# Fitting a nanobody to a DUF4304 protein

A protein surface that mixes charged, greasy and backbone groups poses an awkward chemical problem. A binder must cover the nonpolar patches while supplying partners for the polar atoms it cuts off from water. Here the surface belonged to a DUF4304 domain-containing protein from Sphingomonas sp. LM7, and the binder was a nanobody. All structures and binding changes were computed, with none measured at the bench. Residues are numbered sequentially along each chain, without an antibody numbering scheme.

Target sequence: MESKFKQVLAATSTTLKAAGFTKRGTSFRRKYDDNIAIIDFQKSTDNSAQALKFTINLGVISSKLLSRWDPEKLPSKQTVWEAPLRERIGTLAYGEDRWWTVTSNEPVSAIENEVTNLIETCAVPFLDQHQSDNALIAMWKRGNSPGLTEGQRVRNLSLLEGAN

Starting nanobody: QVQLQESGGGLVQAGGSLRLSCAASGTTFRIDEMGWYRQAPGKEREFVAAISWDRFTFYADSVKGRFTISRDNAKNTVYLQMNSLKPEDTAVYYCAVEIPRQNSIRYEDYWGQGTQVTVSS

The two are predicted to dock like this:
Amino acid sequence: MESKFKQVLAATSTTLKAAGFTKRGTSFRRKYDDNIAIIDFQKSTDNSAQALKFTINLGVISSKLLSRWDPEKLPSKQTVWEAPLRERIGTLAYGEDRWWTVTSNEPVSAIENEVTNLIETCAVPFLDQHQSDNALIAMWKRGNSPGLTEGQRVRNLSLLEGAN
Amino acid sequence: QVQLQESGGGLVQAGGSLRLSCAASGTTFRIDEMGWYRQAPGKEREFVAAISWDRFTFYADSVKGRFTISRDNAKNTVYLQMNSLKPEDTAVYYCAVEIPRQNSIRYEDYWGQGTQVTVSS
């Protein structure tokens, strides 16, 4: 099952490398200016010997915003869990959370095809659109805040605009 | 469910001080961020200050140097010490807390009812 999960990672790698991402463990990262886009493959804590479940998280790290939180933290060491833009790929594509189950008894090709398509048509375009600080500010001013609470949106907007 | 109890608001003359408190109850999850927001009549809610679990602090520029946020993690309580108050600080002050969902990159926020702070000239 772990080898089938690695096949899913490998299947997406060509598209992601062409889009400027570098693989780091189960995550893919791309720098634009000082900001970092992240595509993160998250394994479930509910896995068994017969089944591995995973989902995909998207994120953008703003270096300016991070410096307002803690100037000693390096953007390159942050994960999607600290990102001020955070979204599940299923919510983006389908409007609801999406998990894939890899089993020893089934080929992984259908999962590879779905995941590769979602990354190419949904994940990468979403990150392209929102990777800049100006795009984040504009989105938060409209009241659109994927993965954030209202408090997080108001705070992040205040801190990021204040850094300009 | 999560409940927030705010206290410490009131009327004070310009140059004076107030201390706000907000205690969170009804959760066993770690509260990641606790913060204060304010809203004056006819204005949008604005950020005042926030503090992380690890006690990193964040302040709006308009209050930096005058306000100090702190938290007691054992009591799930956040405090806002407000010094050198100005008439422009007059607003309803809201406490908010951020709690992560299990196995998710999403958070839930919870808001207090608000406490009035009035600074007279």

In the starting model, the nanobody's framework residues Tyr37, Phe47 and Trp111 lay against the target helix spanning Glu150 to Leu159. Its Glu33 and Asp61 formed salt bridges with target Arg155 and Arg68, respectively. CDR2 met the target's Trp69 loop, while CDR3 reached across to the strand carrying target Arg86 to Arg88. Each variant was compared with the baseline, the best design up to that point.

## CDR3 from the helix to the strands

The first substitution was Asp109 to Glu in CDR3. The aspartate had rested against target Thr149 and hydrogen-bonded to the backbone of Glu150 and Gly151. Predicted binding by the variant surpassed that of the baseline, and Glu109 was carried forward. It kept those contacts and added a hydrogen bond to Thr149. Backbone NH groups at the start of a helix welcome a carboxylate, and the longer side chain probably reached both them and the threonine more comfortably.

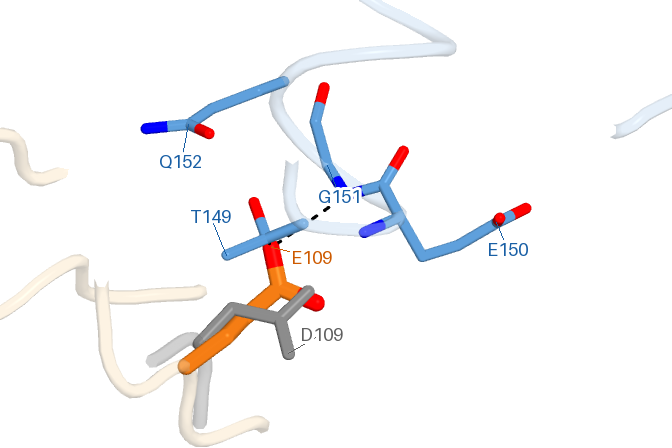
Asp109 to Glu beside target Thr149, Glu150, Gly151 and Gln152, with the old side chain gray, the new one orange and target residues blue. The close-ups each come from a single predicted structure, whose polar contacts are dashed; a bond that most other predictions lack is treated as absent in the text.

Ser104 to Phe altered a CDR3 residue that only grazed target Gln42, Trp81 and Arg88. With this substitution, the binder was expected to bind less tightly. The ring settled against target Trp81, but the binder's Asn103 lost its backbone hydrogen bond to target Gln42. The added contact may not have repaid the disturbance to the loop.

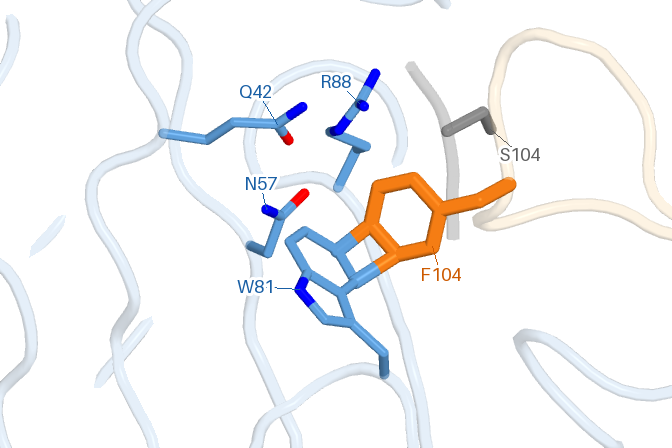
Ser104 to Phe near target Gln42, Asn57, Trp81 and Arg88.

One variant combined Glu98 to Arg, Ser104 to Asp and Ile105 to Phe, all in CDR3. Glu98 had hydrogen-bonded to target Thr149 and touched Gln152, and Ser104 made only glancing contacts. Ile105 had nestled among target Asn57, Trp81 and Arg86 to Arg88, with a backbone hydrogen bond to Arg86. The computed verdict was strongly unfavorable. Arg98 and Phe105 lost those hydrogen bonds, while Asp104 paired with target Arg88 but sat near the like-charged Asp97. The whole nanobody shifted, parting its Glu33 from target Arg155 and breaking the bond from its Tyr37 to target Gly151. No single substitution could be assigned the blame.

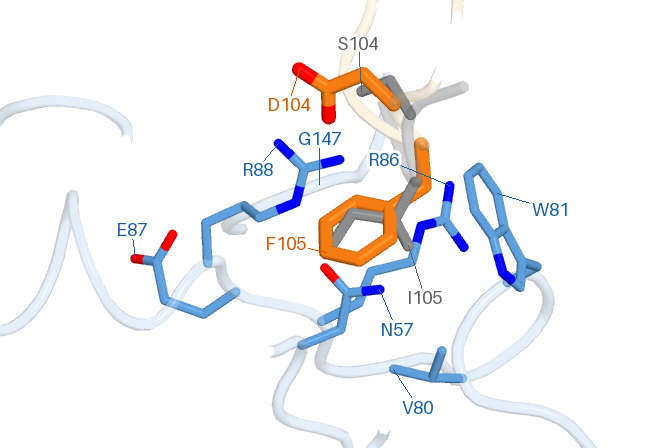
Ile105 to Phe and Ser104 to Asp among target Asn57, Trp81 and Arg86 to Arg88.

Glu109 to Thr replaced the carboxylate that engaged target Thr149 and the start of the helix. The substitution sharply reduced predicted affinity. Threonine still touched and hydrogen-bonded to Thr149, but the bonds to the backbone of Glu150 and Gly151 vanished. A short, neutral side chain apparently could not cap the helix as either acid had.

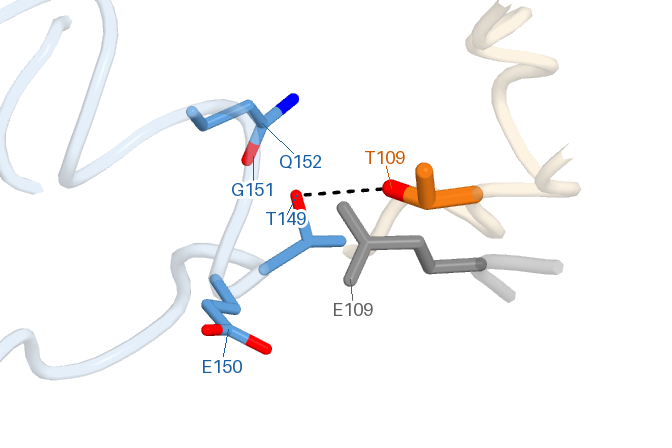
Glu109 to Thr beside target Thr149 to Gln152.

Asn103 to Asp changed a CDR3 residue that hydrogen-bonded to target Thr45 and, through its backbone, to Gln42 and Arg88. The model placed this variant level with the baseline, which was retained. Aspartate preserved these bonds and added contact with Thr45, including a bond to its backbone. The two side chains have nearly the same shape, and the extra charge seemed to matter little.

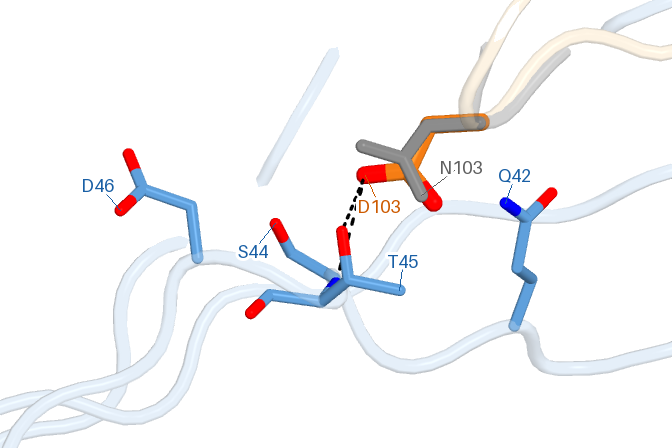
Asn103 to Asp near target Gln42, Ser44, Thr45 and Asp46.

Glu109 to Arg reversed the charge facing target Thr149 and the backbone of Glu150 and Gly151. Modelled binding trailed that of the baseline. Arginine exchanged those contacts for a salt bridge with Glu150, and the nanobody moved, again losing the links from its Glu33 to target Arg155 and its Tyr37 to target Gly151. The bridge may have softened the loss relative to threonine, but arginine cannot accept hydrogen bonds from backbone NH groups.

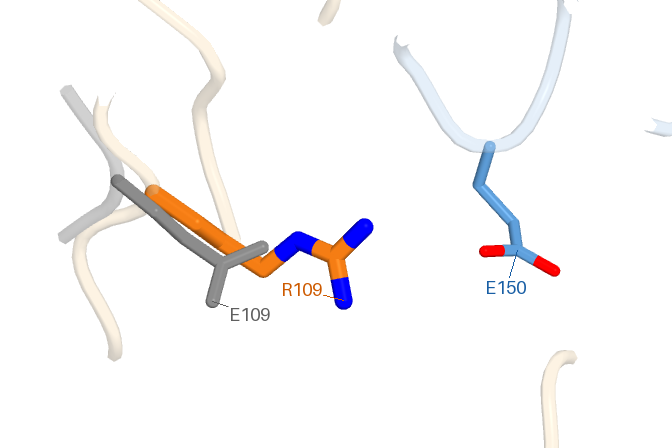
Glu109 to Arg at target Glu150, with the old binder superimposed on the new pose.

## Around target Trp81 and Arg86

Ile105 to Pro changed the residue lodged among target Asn57, Trp81 and Arg86 to Arg88. The binder was expected to bind about as tightly, and isoleucine stayed. Proline gave up contact with Glu87 and Arg88 but retained Asn57, Trp81 and Arg86, including the backbone hydrogen bond. A compact nonpolar ring appeared sufficient to fill the important part of this space.

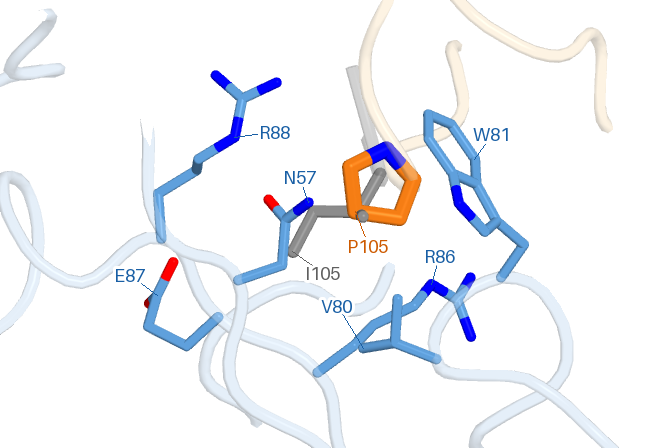
Ile105 to Pro among target Asn57, Val80, Trp81 and Arg86 to Arg88.

Another variant joined Phe56 to Arg in CDR2 with Glu98 to Gln and Tyr107 to Leu in CDR3. Phe56 had leaned on target Asp70, Glu98 had engaged Thr149 and Gln152, and Tyr107 had lain along Arg86. The predicted verdict was unfavorable. Arg56 gained a salt bridge with target Asp70, but Gln98 lost the Thr149 hydrogen bond and the Gln152 contact, and Leu107 hardly reached the target. The CDR3 losses plausibly outweighed the bridge, although the effects were not separated.

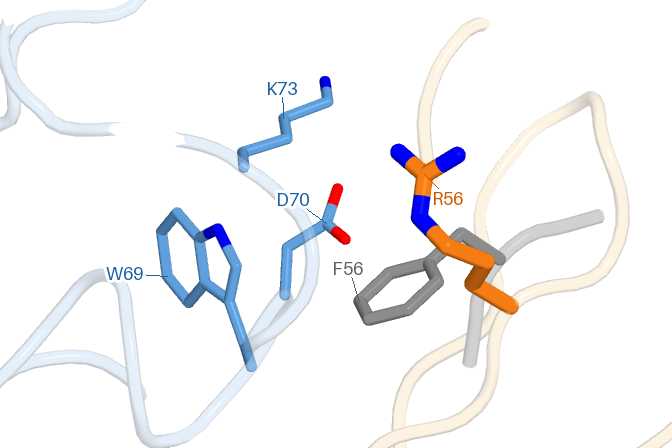
Phe56 to Arg near target Trp69, Asp70 and Lys73.

Ile105 to Tyr put a large aromatic group where isoleucine had fitted between target Asn57, Trp81 and the Arg86 strand. The substitution lowered computed affinity. Tyrosine gained hydrogen bonds to target Glu87 and the Arg88 backbone and reached Gly147, but left Asn57. Elsewhere, the binder's Asn103 lost its bonds to target Gln42 and Thr45, and its Glu109 lost the bond to Glu150. Accommodating the ring probably displaced the surrounding loop.

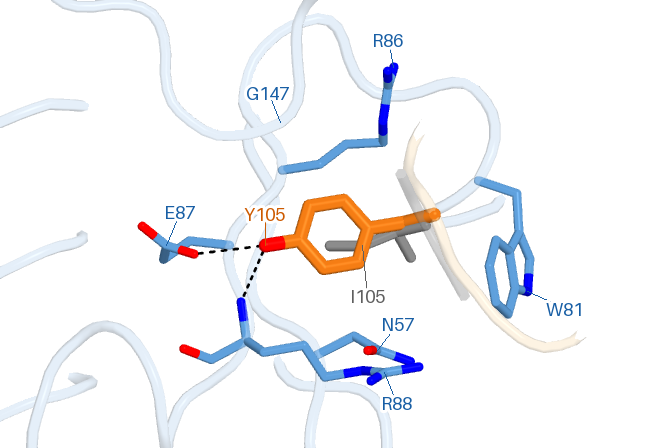
Ile105 to Tyr among target Asn57, Trp81, Arg86 to Arg88 and Gly147.

Ile105 to Gln offered the same target surface a flexible, polar side chain. This variant was predicted to come out behind the baseline. Glutamine held only target Trp81 and the backbone bond to Arg86, and the binder's Asn103 again let go of target Gln42 and Thr45. Taken together, the variants at position 105 suggested that compact, nonpolar residues seat the loop best.

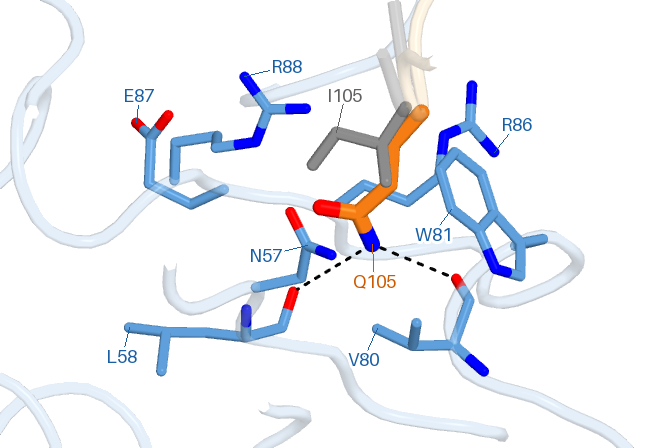
Ile105 to Gln near target Asn57, Trp81 and Arg86 to Arg88.

Arg106 to Tyr replaced a CDR3 residue that formed a salt bridge with target Glu87. Predicted binding exceeded that of the baseline, and Tyr106 was kept. Tyrosine hydrogen-bonded to target Glu87 and the Arg88 backbone and lay against Arg88 and Gly147. Farther away, the binder's Tyr59 gained a backbone hydrogen bond to target Arg68. The ring probably helped by covering more surface while still giving Glu87 a partner, and by removing a positive charge near the target's arginines.

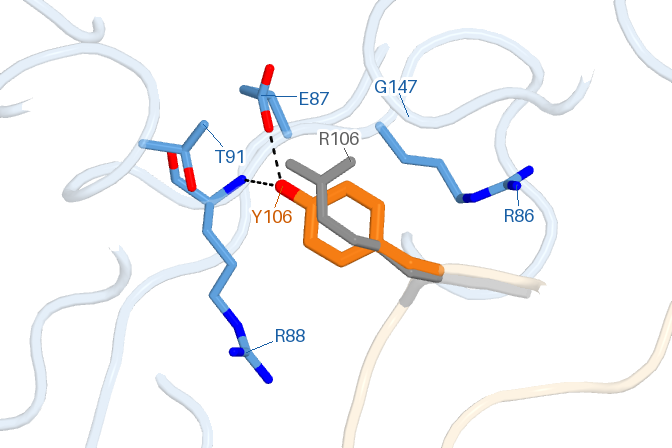
Arg106 to Tyr beside target Arg86 to Arg88, Thr91 and Gly147.

## CDR2 and the tip of CDR3

Phe56 to Glu changed a CDR2 ring that now touched target Trp69 and Asp70. The binder was expected to bind about as tightly, so the baseline stood. Glutamate lost the ring's contacts and sat near the like-charged Asp70, and the bond between binder Tyr59 and target Arg68 disappeared. These changes did not explain the neutral result, though the position may simply contribute little.

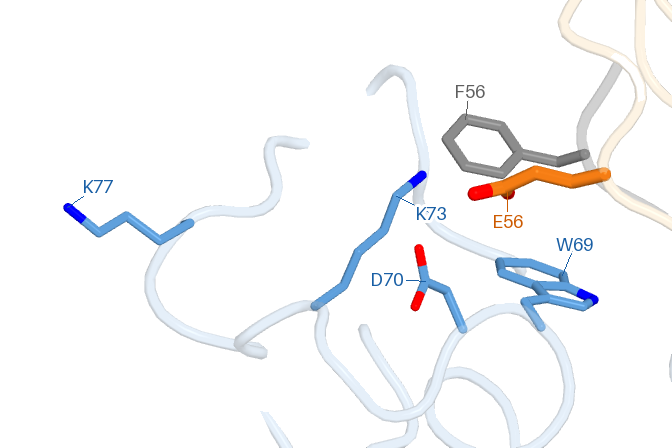
Phe56 to Glu near target Trp69, Asp70, Lys73 and Lys77.

Phe58 to Ala in CDR2 was combined with Asn103 to Gly and Ser104 to Tyr in CDR3. Phe58 had rested on target Trp69 and Leu159. In this baseline, Asn103 bonded through its backbone to target Arg88, and Ser104 brushed Trp81 and Arg88. The computed verdict was favorable, and all three substitutions entered the baseline. Ala58 still touched target Trp69 and Leu159, Gly103 restored the backbone bond to Gln42, and Tyr104 made only slight contact. The binder's Ala50 now met target Trp69, its Thr57 paired backbone to backbone with Asp70, and its Phe56 moved from Asp70 to Pro71. Less bulk may have let CDR2 approach more closely, but the credit belonged to the group.

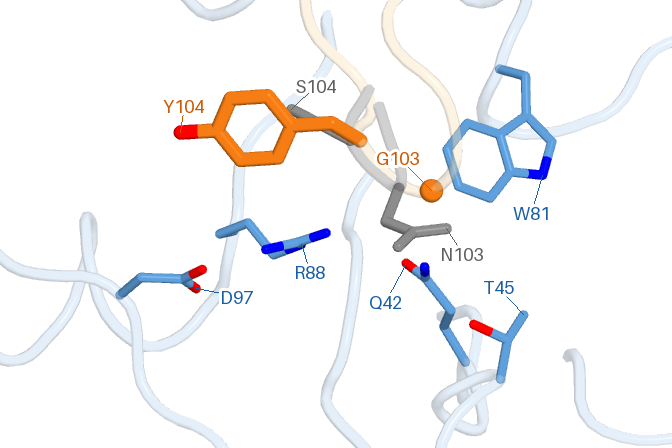
Asn103 to Gly and Ser104 to Tyr near target Gln42, Thr45, Trp81, Arg88 and Asp97.

Gly103 to Val added a branched side chain where the binder's backbone bonded to target Gln42 and Arg88. The substitution reduced predicted affinity. Those bonds survived, while binder Tyr107 gained contact with target Gln152 and binder Thr57 lost a hydrogen bond to the Asp70 backbone. Local contacts gave no clear explanation. Glycine, asparagine and aspartate all tolerate turn conformations that valine disfavors, so loop strain was one possibility.

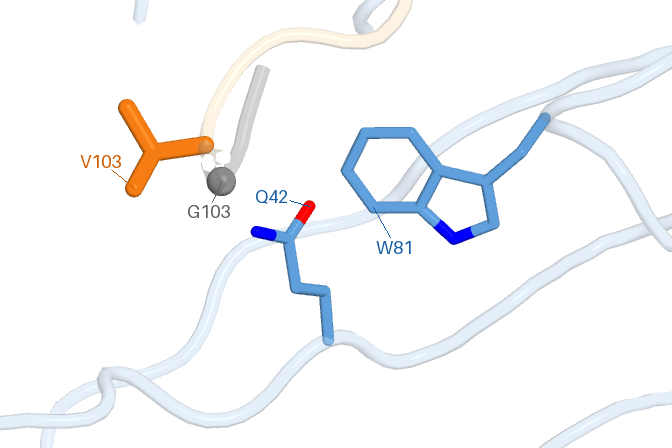
Gly103 to Val near target Gln42 and Trp81.

Ala50 to Tyr, Thr57 to Asn and Ala58 to Thr were made together in CDR2. Both alanines had touched target Trp69, with Ala58 also meeting Leu159, and Thr57 had hydrogen-bonded to the Asp70 backbone. The model put this variant behind the baseline. Tyr50 hydrogen-bonded to target Trp69 and touched Arg155, and Thr58 bonded to the Arg68 backbone. However, Asn57 lost the bonds to target Asp70, and binder Phe56 slipped from target Pro71 and Lys73. The combined bulk may have pushed the two loops out of register.

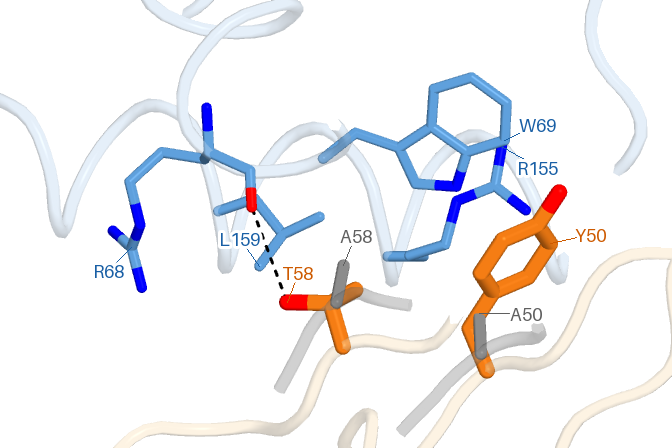
Ala58 to Thr and Ala50 to Tyr among target Arg68, Trp69, Arg155 and Leu159.

## The assembled interface

The best design carried Phe58 to Ala, Asn103 to Gly, Ser104 to Tyr, Arg106 to Tyr and Asp109 to Glu. Its interface was modelled with confidence, and its predicted binding was far better than that of the starting nanobody.

Final nanobody: QVQLQESGGGLVQAGGSLRLSCAASGTTFRIDEMGWYRQAPGKEREFVAAISWDRFTAYADSVKGRFTISRDNAKNTVYLQMNSLKPEDTAVYYCAVEIPRQGYIYYEEYWGQGTQVTVSS

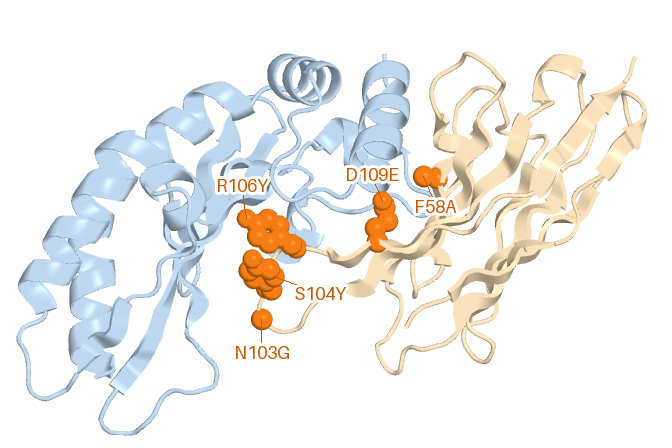
The final complex, with the target pale blue, the binder pale orange and side chains that differ from the start as orange spheres.

## What the target wants from a binder

The predictions favored a carboxylate at binder position 109, preferably glutamate, to engage target Thr149 and the start of the adjoining helix. They favored a compact nonpolar residue at 105, isoleucine or proline, against target Asn57, Trp81 and Arg86, and tyrosine at 106 beside target Glu87. Small residues at binder positions 50, 58 and 103 accompanied close backbone contacts, although the evidence came largely from combined substitutions. The binder's Glu98 and Tyr107 appeared worth keeping, with the same caveat. Its aromatic framework residues and the salt bridges from Glu33 and Asp61 persisted in the best design but were never varied.

The predictions argued against threonine or arginine at binder position 109, large or polar residues at 105, valine at 103 and added bulk facing target Trp69. A new salt bridge or hydrogen bond was a poor trade when it came at the cost of the backbone contacts already holding the loops in place.